# Side-chain swaps in a nanobody against ribosomal protein bS16

The target is bacterial small ribosomal subunit protein bS16: MVRIRLKRVGAKNKPFYRIVVADSRARRDGKCLDEIGTYNPLAKGENVTLDLQKVDLWLSRGAQPTETVASFIRRLRSAAGAAKAQAA

The starting nanobody, numbered sequentially along its chain, is: EVQLVESGGGLVQPGGSLTLSCAASGSDFFILLMAWYRQAPGKKRELVAEITIELVAGYMDSVKGRFTISRDNAKNSVYLQMNSLRAEDTAVYYCAALEELSSGFYALHWGQGTLVTVSS

The two are predicted to dock like this:
């Protein structure tokens, strides 16, 4: 099963996450299929970056986001959609 | 890194008015949309108002006609004019900004919040 999940990469007591696409059957130390964003819980607020083109691609391929990643996707899609509606 | 600083919160009587301000600072950033969210104790954070770089505004239903969002693109600042305040508007108000890093790639930034209390 292909998942979109957080991968912790920060130092001890300084968590930082990559948002990655990975096969759930792969070894934990194995390579991810893709990296599509970041999450920094220590920044002011909950700073999230996402490549929504890659999100759309992996979701269309059946990738399953975790609940946390799904909430990030919904929020950024809503904000980006609002921002772009006027440019059309 | 974009940093957001809110100000203007405080204690106000029902029916009163308050203006919230939020300034975005940092180097070389492009903010497509700025917004105000709020969170009351024990409740989920909810979108209150949002405004695009083209100055098109949107509001949640309960604040339409009472709240006005505005934006100064030269200062990368957003404002929320809150009129006819009610006790139900009591919450911590958070500024948010959507940065486009490259085509299709976004960062959503948050401030630390400013408290608005509406009480006799």

All structures and binding effects here are computed rather than measured, and may be mistaken.

## L101F+S103G+A107F

Edited by L101F+S103G+A107F, the binder is predicted to bind far less strongly than the start, which remains the running best. Binder Leu101 and Ala107 originally rest against target Thr49, while Ser103 grazes target Gln53. The candidate cannot be placed reliably, so its contacts are unknown. Two new phenyl rings may be more than the surface around Thr49 can accommodate.

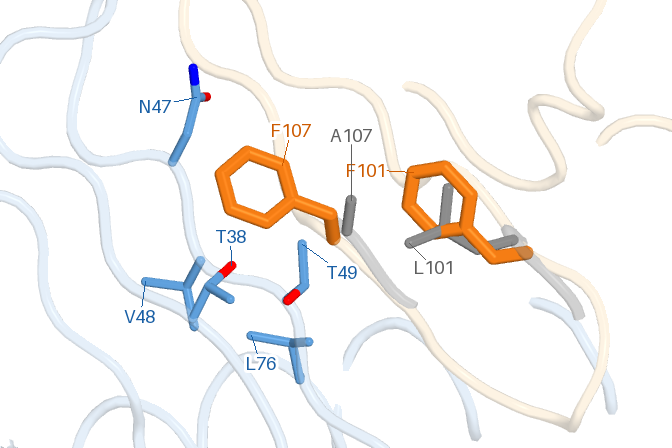
L101F+A107F is overlaid on the earlier pose near target Val48 and Thr49, with old side chains gray, new ones orange and target residues blue. These views use one predicted model apiece and draw its polar contacts as dashes; the text counts only contacts that most of the models share.

## L98W+F105M+L108I

Variant L98W+F105M+L108I behaves in the model as a severely compromised binder, with no dependable pose. In the running best, Leu98 meets target Ala79 and Ala80, and Phe105 covers target Thr49 through Asp51. Binder Leu108 pairs its backbone with target Val48 and leans on target Arg75 and Leu76. Tryptophan could crowd the helix, or isoleucine's branch could sit awkwardly, but the effects cannot be separated.

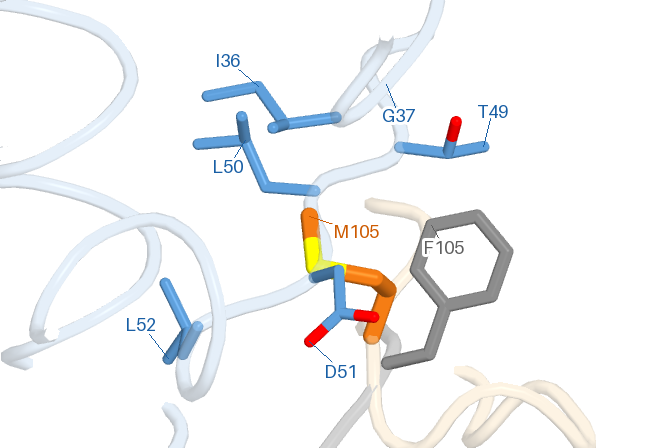
F105M is overlaid on the earlier pose beside target Thr49, Leu50 and Asp51.

## L33I+Y106W

Toward this target, the L33I+Y106W variant is computed to be a far worse binder than the running best. Binder Leu33 originally touches target Ala82 and Ala83. Binder Tyr106 pairs its backbone with target Leu50, nestles against target Leu52 and Ala80, and hydrogen-bonds to target Lys84. No trustworthy pose emerges after the swaps. Tryptophan is larger than tyrosine and lacks its hydroxyl, so it may not suit this site.

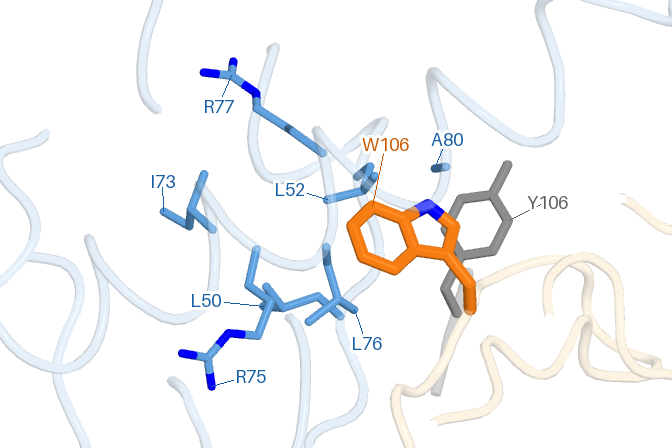
Y106W is superimposed on the earlier pose among target Leu50, Leu52, Leu76 and Ala80.

## G104T+F105T

Relative to the running best, G104T+F105T makes the nanobody a better predicted binder, and both swaps are carried forward. Binder Gly104 offers only a backbone hydrogen bond to target Leu52. Threonine keeps it, adds a hydrogen bond to target Asp51 and lies against target Gln53.

Binder Thr105 still meets target Asp51 but covers less of the strand than phenylalanine, and binder Leu101 loses touch with target Thr49. The new polar contact plausibly outweighs the lost packing, although neither swap is tested alone.

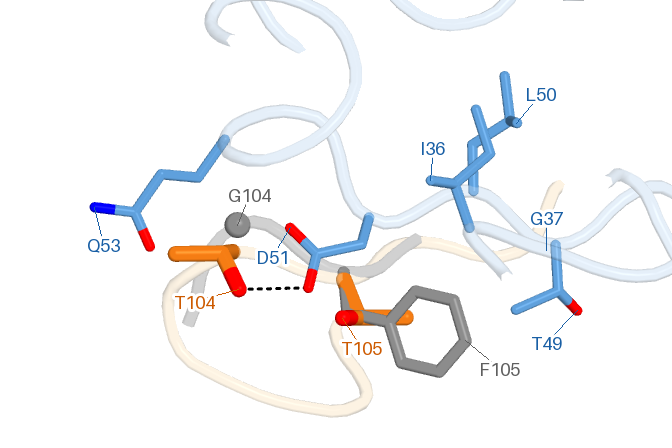
G104T+F105T is shown with target Thr49, Leu50, Asp51 and Gln53.

## E54R+Y106K+L108V

E54R+Y106K+L108V leaves the modelled hold on the target far looser than that of the running best, and the pose uncertain. Binder Glu54 has only a glancing contact with target Gln86 to lose. Lysine at binder position 106, however, would replace a hydrogen-bond partner of target Lys84 with a like charge. Valine at 108 may also be too short to reach target Arg75 and Leu76.

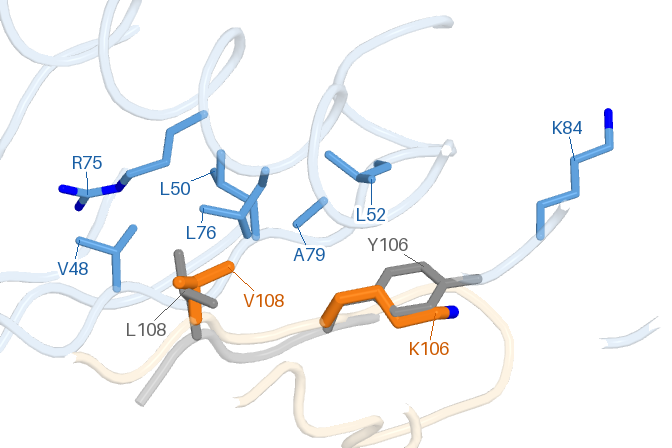
Y106K+L108V is shown with target Leu52, Arg75, Leu76 and Lys84.

## E54S+L98F

With E54S+L98F, the binder is expected to bind much less strongly, and no clear placement is found. Since binder Glu54 is peripheral, suspicion falls on replacing Leu98, which fits against target Ala79 and Ala80. Alanines let a partner approach the helix closely, and a rigid ring may not fit where leucine does.

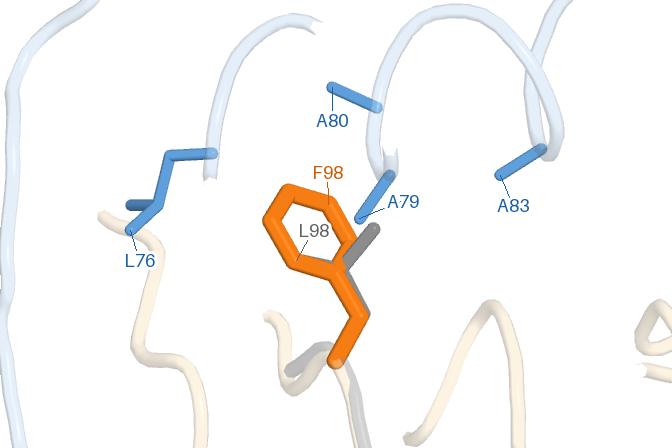
L98F is overlaid on the earlier pose facing target Leu76, Ala79, Ala80 and Ala83.

## L33I+T104S

Variant L33I+T104S is modelled as a badly compromised binder without a settled pose. Both swaps are chemically modest. Isoleucine moves the branch of the binder side chain facing target Ala82 and Ala83, while serine keeps a hydroxyl but drops a methyl group that may help it sit against target Gln53. The earlier contacts do not readily explain so large a loss.

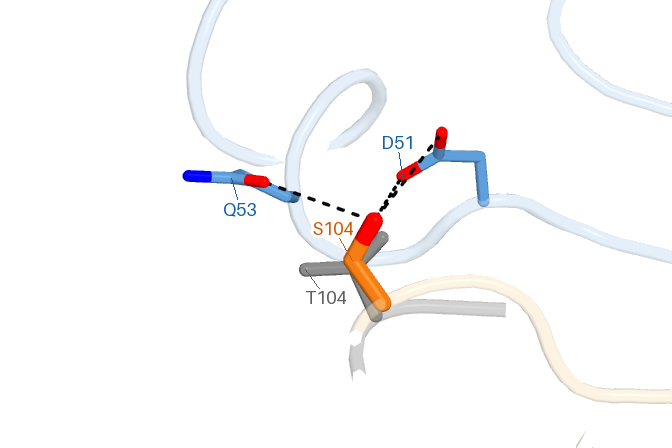
T104S is shown beside target Asp51 and Gln53.

## E50M+E100Y+Y106M

The E50M+E100Y+Y106M variant is predicted to be a much worse binder of the target than the running best. Before the swaps, binder Glu50 only brushes target Ala82, and binder Glu100 has no lasting partner. The new geometry is unresolved, but methionine at 106 supplies neither a ring to lay against target Leu52 nor a hydroxyl to offer target Lys84, which may account for the decline.

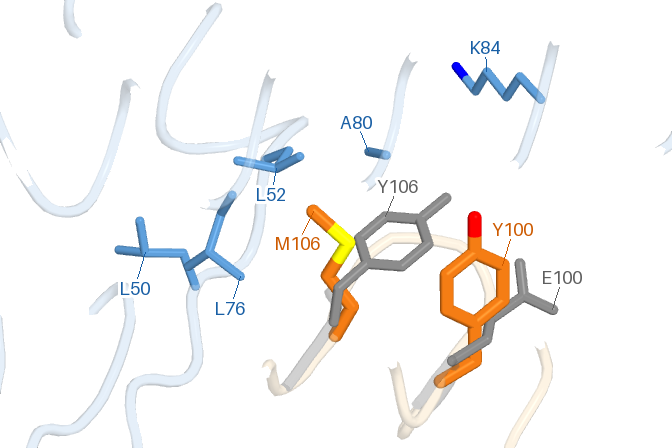
E100Y+Y106M is shown with target Leu50, Leu52, Ala80 and Lys84.

## L32I+E50Q+S103W

Compared with the running best, L32I+E50Q+S103W makes a poorer binder in the prediction. Binder Ile32 meets target Ala83 as leucine does, and Gln50 remains at the fringe of target Ala82. Binder Trp103 skims target Lys84, where serine has no stable contact. The large ring thus gains little, but these similar contacts do not reveal the source of the loss.

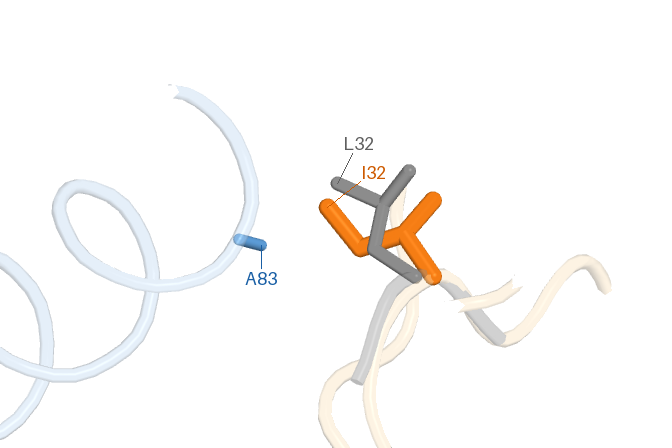
L32I is shown next to target Ala83.

## T104S+Y106I

T104S+Y106I leaves the computed grip far looser than that of the running best, with no credible pose. Both binder positions pair with the target backbone, 104 at Leu52 and 106 at Leu50. Isoleucine stays hydrophobic but lacks tyrosine's reach and its ability to bond with target Lys84. Serine may add to the cost by offering less surface to target Gln53.

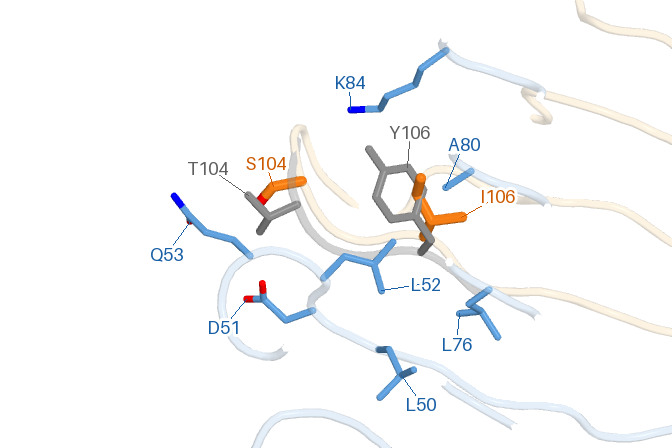
T104S+Y106I is placed on the earlier pose with target Asp51, Leu52, Gln53 and Lys84.

## L98Y+H109Y

If the binder takes L98Y+H109Y, it is predicted to bind far less strongly. Binder His109 makes only marginal contact with target Asn47, whereas Leu98 sits directly on target Ala79 and Ala80. As in the other candidates with an aromatic residue at 98, no reliable complex results, strengthening the inference that room beside this helix is limited.

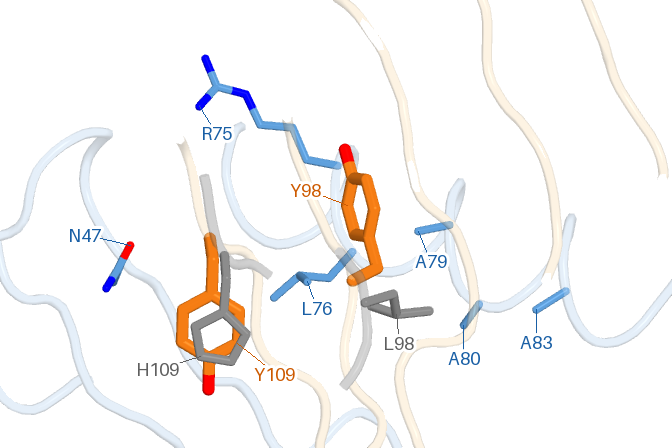
L98Y+H109Y is shown with target Asn47, Ala79 and Ala80.

## L32F+L33I+Y106D

Variant L32F+L33I+Y106D behaves computationally as a heavily compromised binder whose position is unclear. The swaps reshape both binder leucines that meet target Ala83. Aspartate at 106 could in principle attract target Lys84, but it is short and would put a charge near target Leu52, probably a poor exchange for aromatic packing.

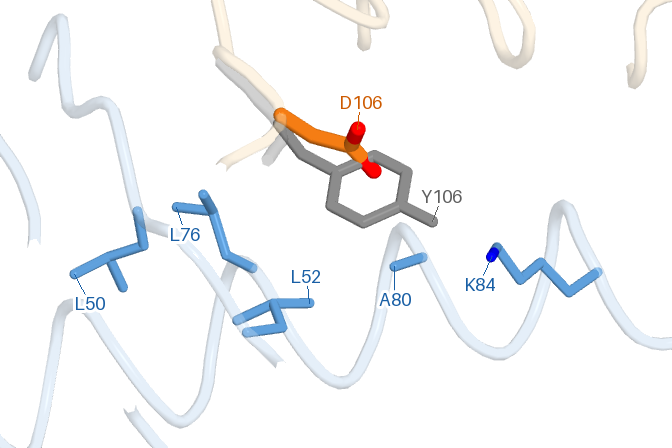
Y106D is overlaid on the earlier pose among target Leu50, Leu52, Ala80 and Lys84.

## E54N+V56R+E99A

Against the target, the E54N+V56R+E99A variant is a worse predicted binder than the running best. Binder Arg56 retains valine's contact with target Gln86, the faint touch of position 54 shifts from target Gln86 to Ala87, and position 99 still has no steady partner. The contacts explain little. Together the swaps make the binder more positive, which might be unfavorable against a target rich in lysine and arginine.

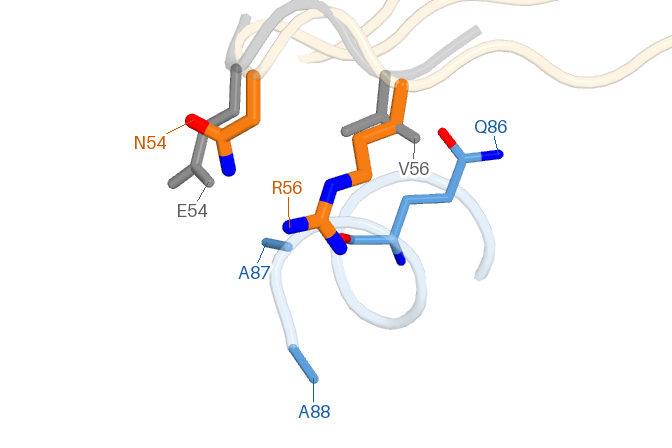
E54N+V56R is shown with target Gln86, Ala87 and Ala88.

## F30P+T52Q+V56N

Relative to the running best, F30P+T52Q+V56N yields a far better binder in the model, and all three swaps are carried forward. Binder Thr52 and Val56 previously lie against target Gln86. Now Gln52 rests on target Ala83 and hydrogen-bonds to the backbone of target Ala82, Ala83 and Ala85. A long amide suits the end of a helix, where backbone groups lack their usual partners.

Binder Asn56 merely grazes target Ala87. Binder Pro30, like the phenylalanine before it, makes no persistent contact, though it might stiffen CDR1. The gain belongs to the set as a whole.

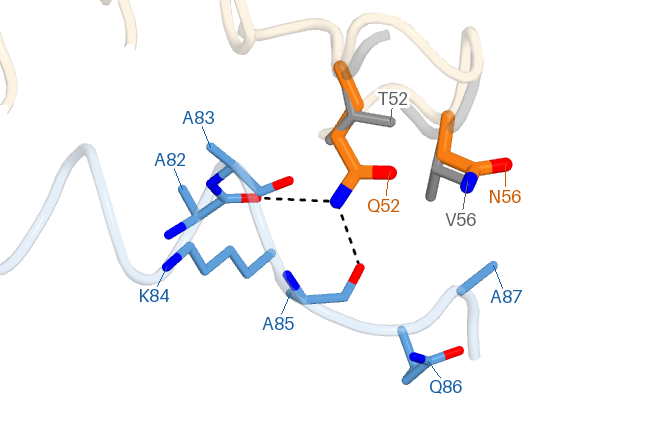
T52Q+V56N is shown along target Ala82 through Ala87.

## N56M+T105N

N56M+T105N leaves the predicted hold much looser than that of the new running best, and the candidate has no well-defined pose. Binder Asn56 hardly engages the target, while Thr105 lies on target Leu50 and Asp51. Asparagine favors extended strands less than threonine or phenylalanine does, so it may unsettle the backbone pairing on either side.

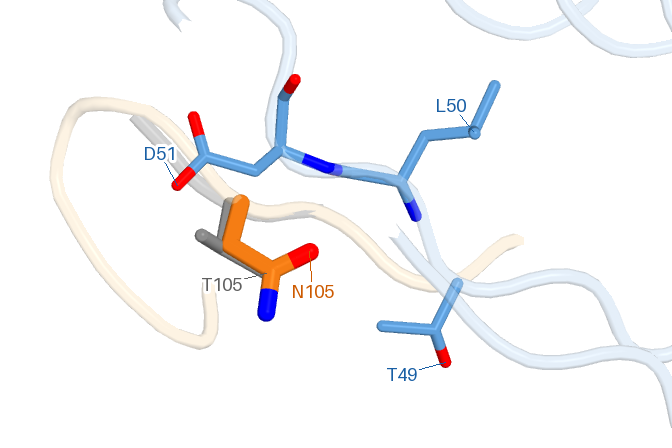
T105N is superimposed on the earlier pose beside target Thr49, Leu50 and Asp51.

## Q52T+T105I+L108M

Edited by Q52T+T105I+L108M, the binder is expected to bind about as strongly, and the running best stands. Binder Thr52 gives up glutamine's hydrogen bonds and returns to target Gln86. Ile105 keeps contact with target Asp51 but not Leu50. Met108 retains target Val48 and Leu76 as partners but loses Arg75. Either the other swaps compensate, or the bonds from binder Gln52 matter less than their appearance suggests.

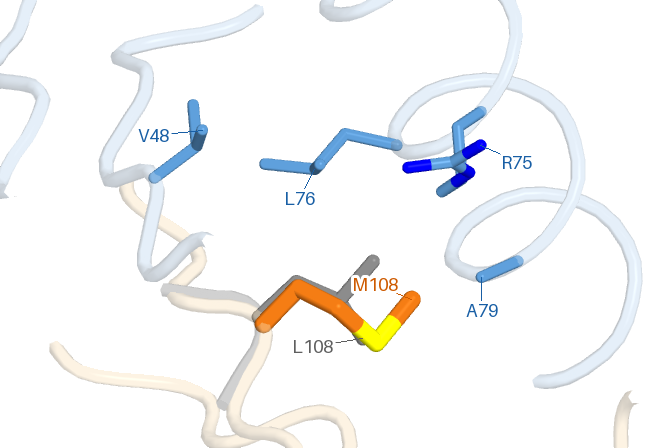
L108M is shown with target Val48, Arg75, Leu76 and Ala79.

## L33I+A107S

Variant L33I+A107S emerges from the prediction as a greatly compromised binder and is not kept. Binder Leu33 spans target Ala79, Ala82 and Ala83, whereas isoleucine reaches only Ala83. Binder Leu32 and Gln52 also stop packing against that alanine, and Gln52 loses its bond to target Ala85.

There are gains too. Binder Ser107 hydrogen-bonds to target Thr49 and the Val48 backbone, binder Glu50 and Gln52 engage target Gln86, and binder His109 meets target Asn47. These additions apparently cannot repay the poorer fit along the helix.

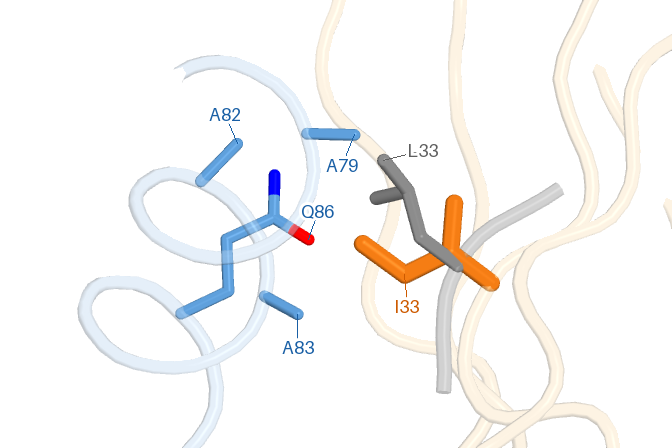
L33I is shown facing target Ala79, Ala82, Ala83 and Gln86.

## F30P+T52Q+V56N+G104T+F105T

The best design overall combines these five swaps. It is predicted to bind far better than the start, with moderate confidence in the modelled interface.

Its sequence is: EVQLVESGGGLVQPGGSLTLSCAASGSDFPILLMAWYRQAPGKKRELVAEIQIELNAGYMDSVKGRFTISRDNAKNSVYLQMNSLRAEDTAVYYCAALEELSSTTYALHWGQGTLVTVSS

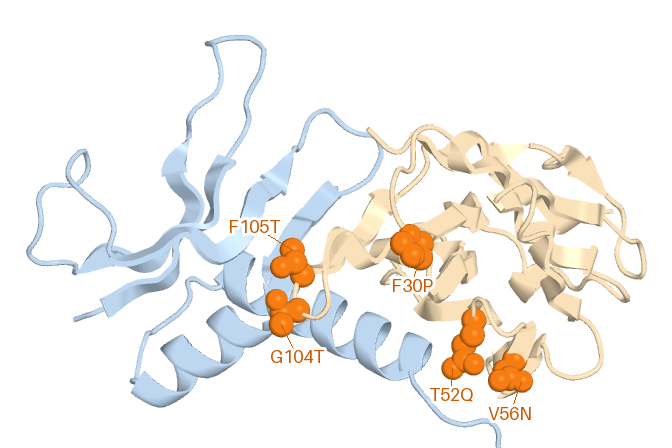
The whole final complex shows the target in pale blue and the binder in pale orange, with side chains that differ from the start as orange spheres.

The predictions favor a binder whose CDR3 runs alongside the target's strand, with positions 104, 106 and 108 pairing backbone to backbone with target Leu52, Leu50 and Val48. Threonine suits 104, beside target Asp51 and Gln53. Tyrosine suits 106, combining nonpolar packing with a hydrogen bond to target Lys84. Threonine or isoleucine at 105 and leucine or methionine at 108 appear acceptable in the combinations tried. Small Ala107 fits against target Thr49, and framework Trp110 and Gln112 extend the interface over target Lys44 through Asn47.

On the target's alanine-rich helix, the predictions favor leucines at binder positions 32, 33 and 98. Glutamine at 52 can reach the backbone at the helix end, although an equivalent candidate has threonine there.

The swaps to avoid are aromatic rings at binder position 98, isoleucine at 33, serine at 104 and every tested replacement of Tyr106. None is tested alone, but each kind recurs only in candidates predicted to bind far less well.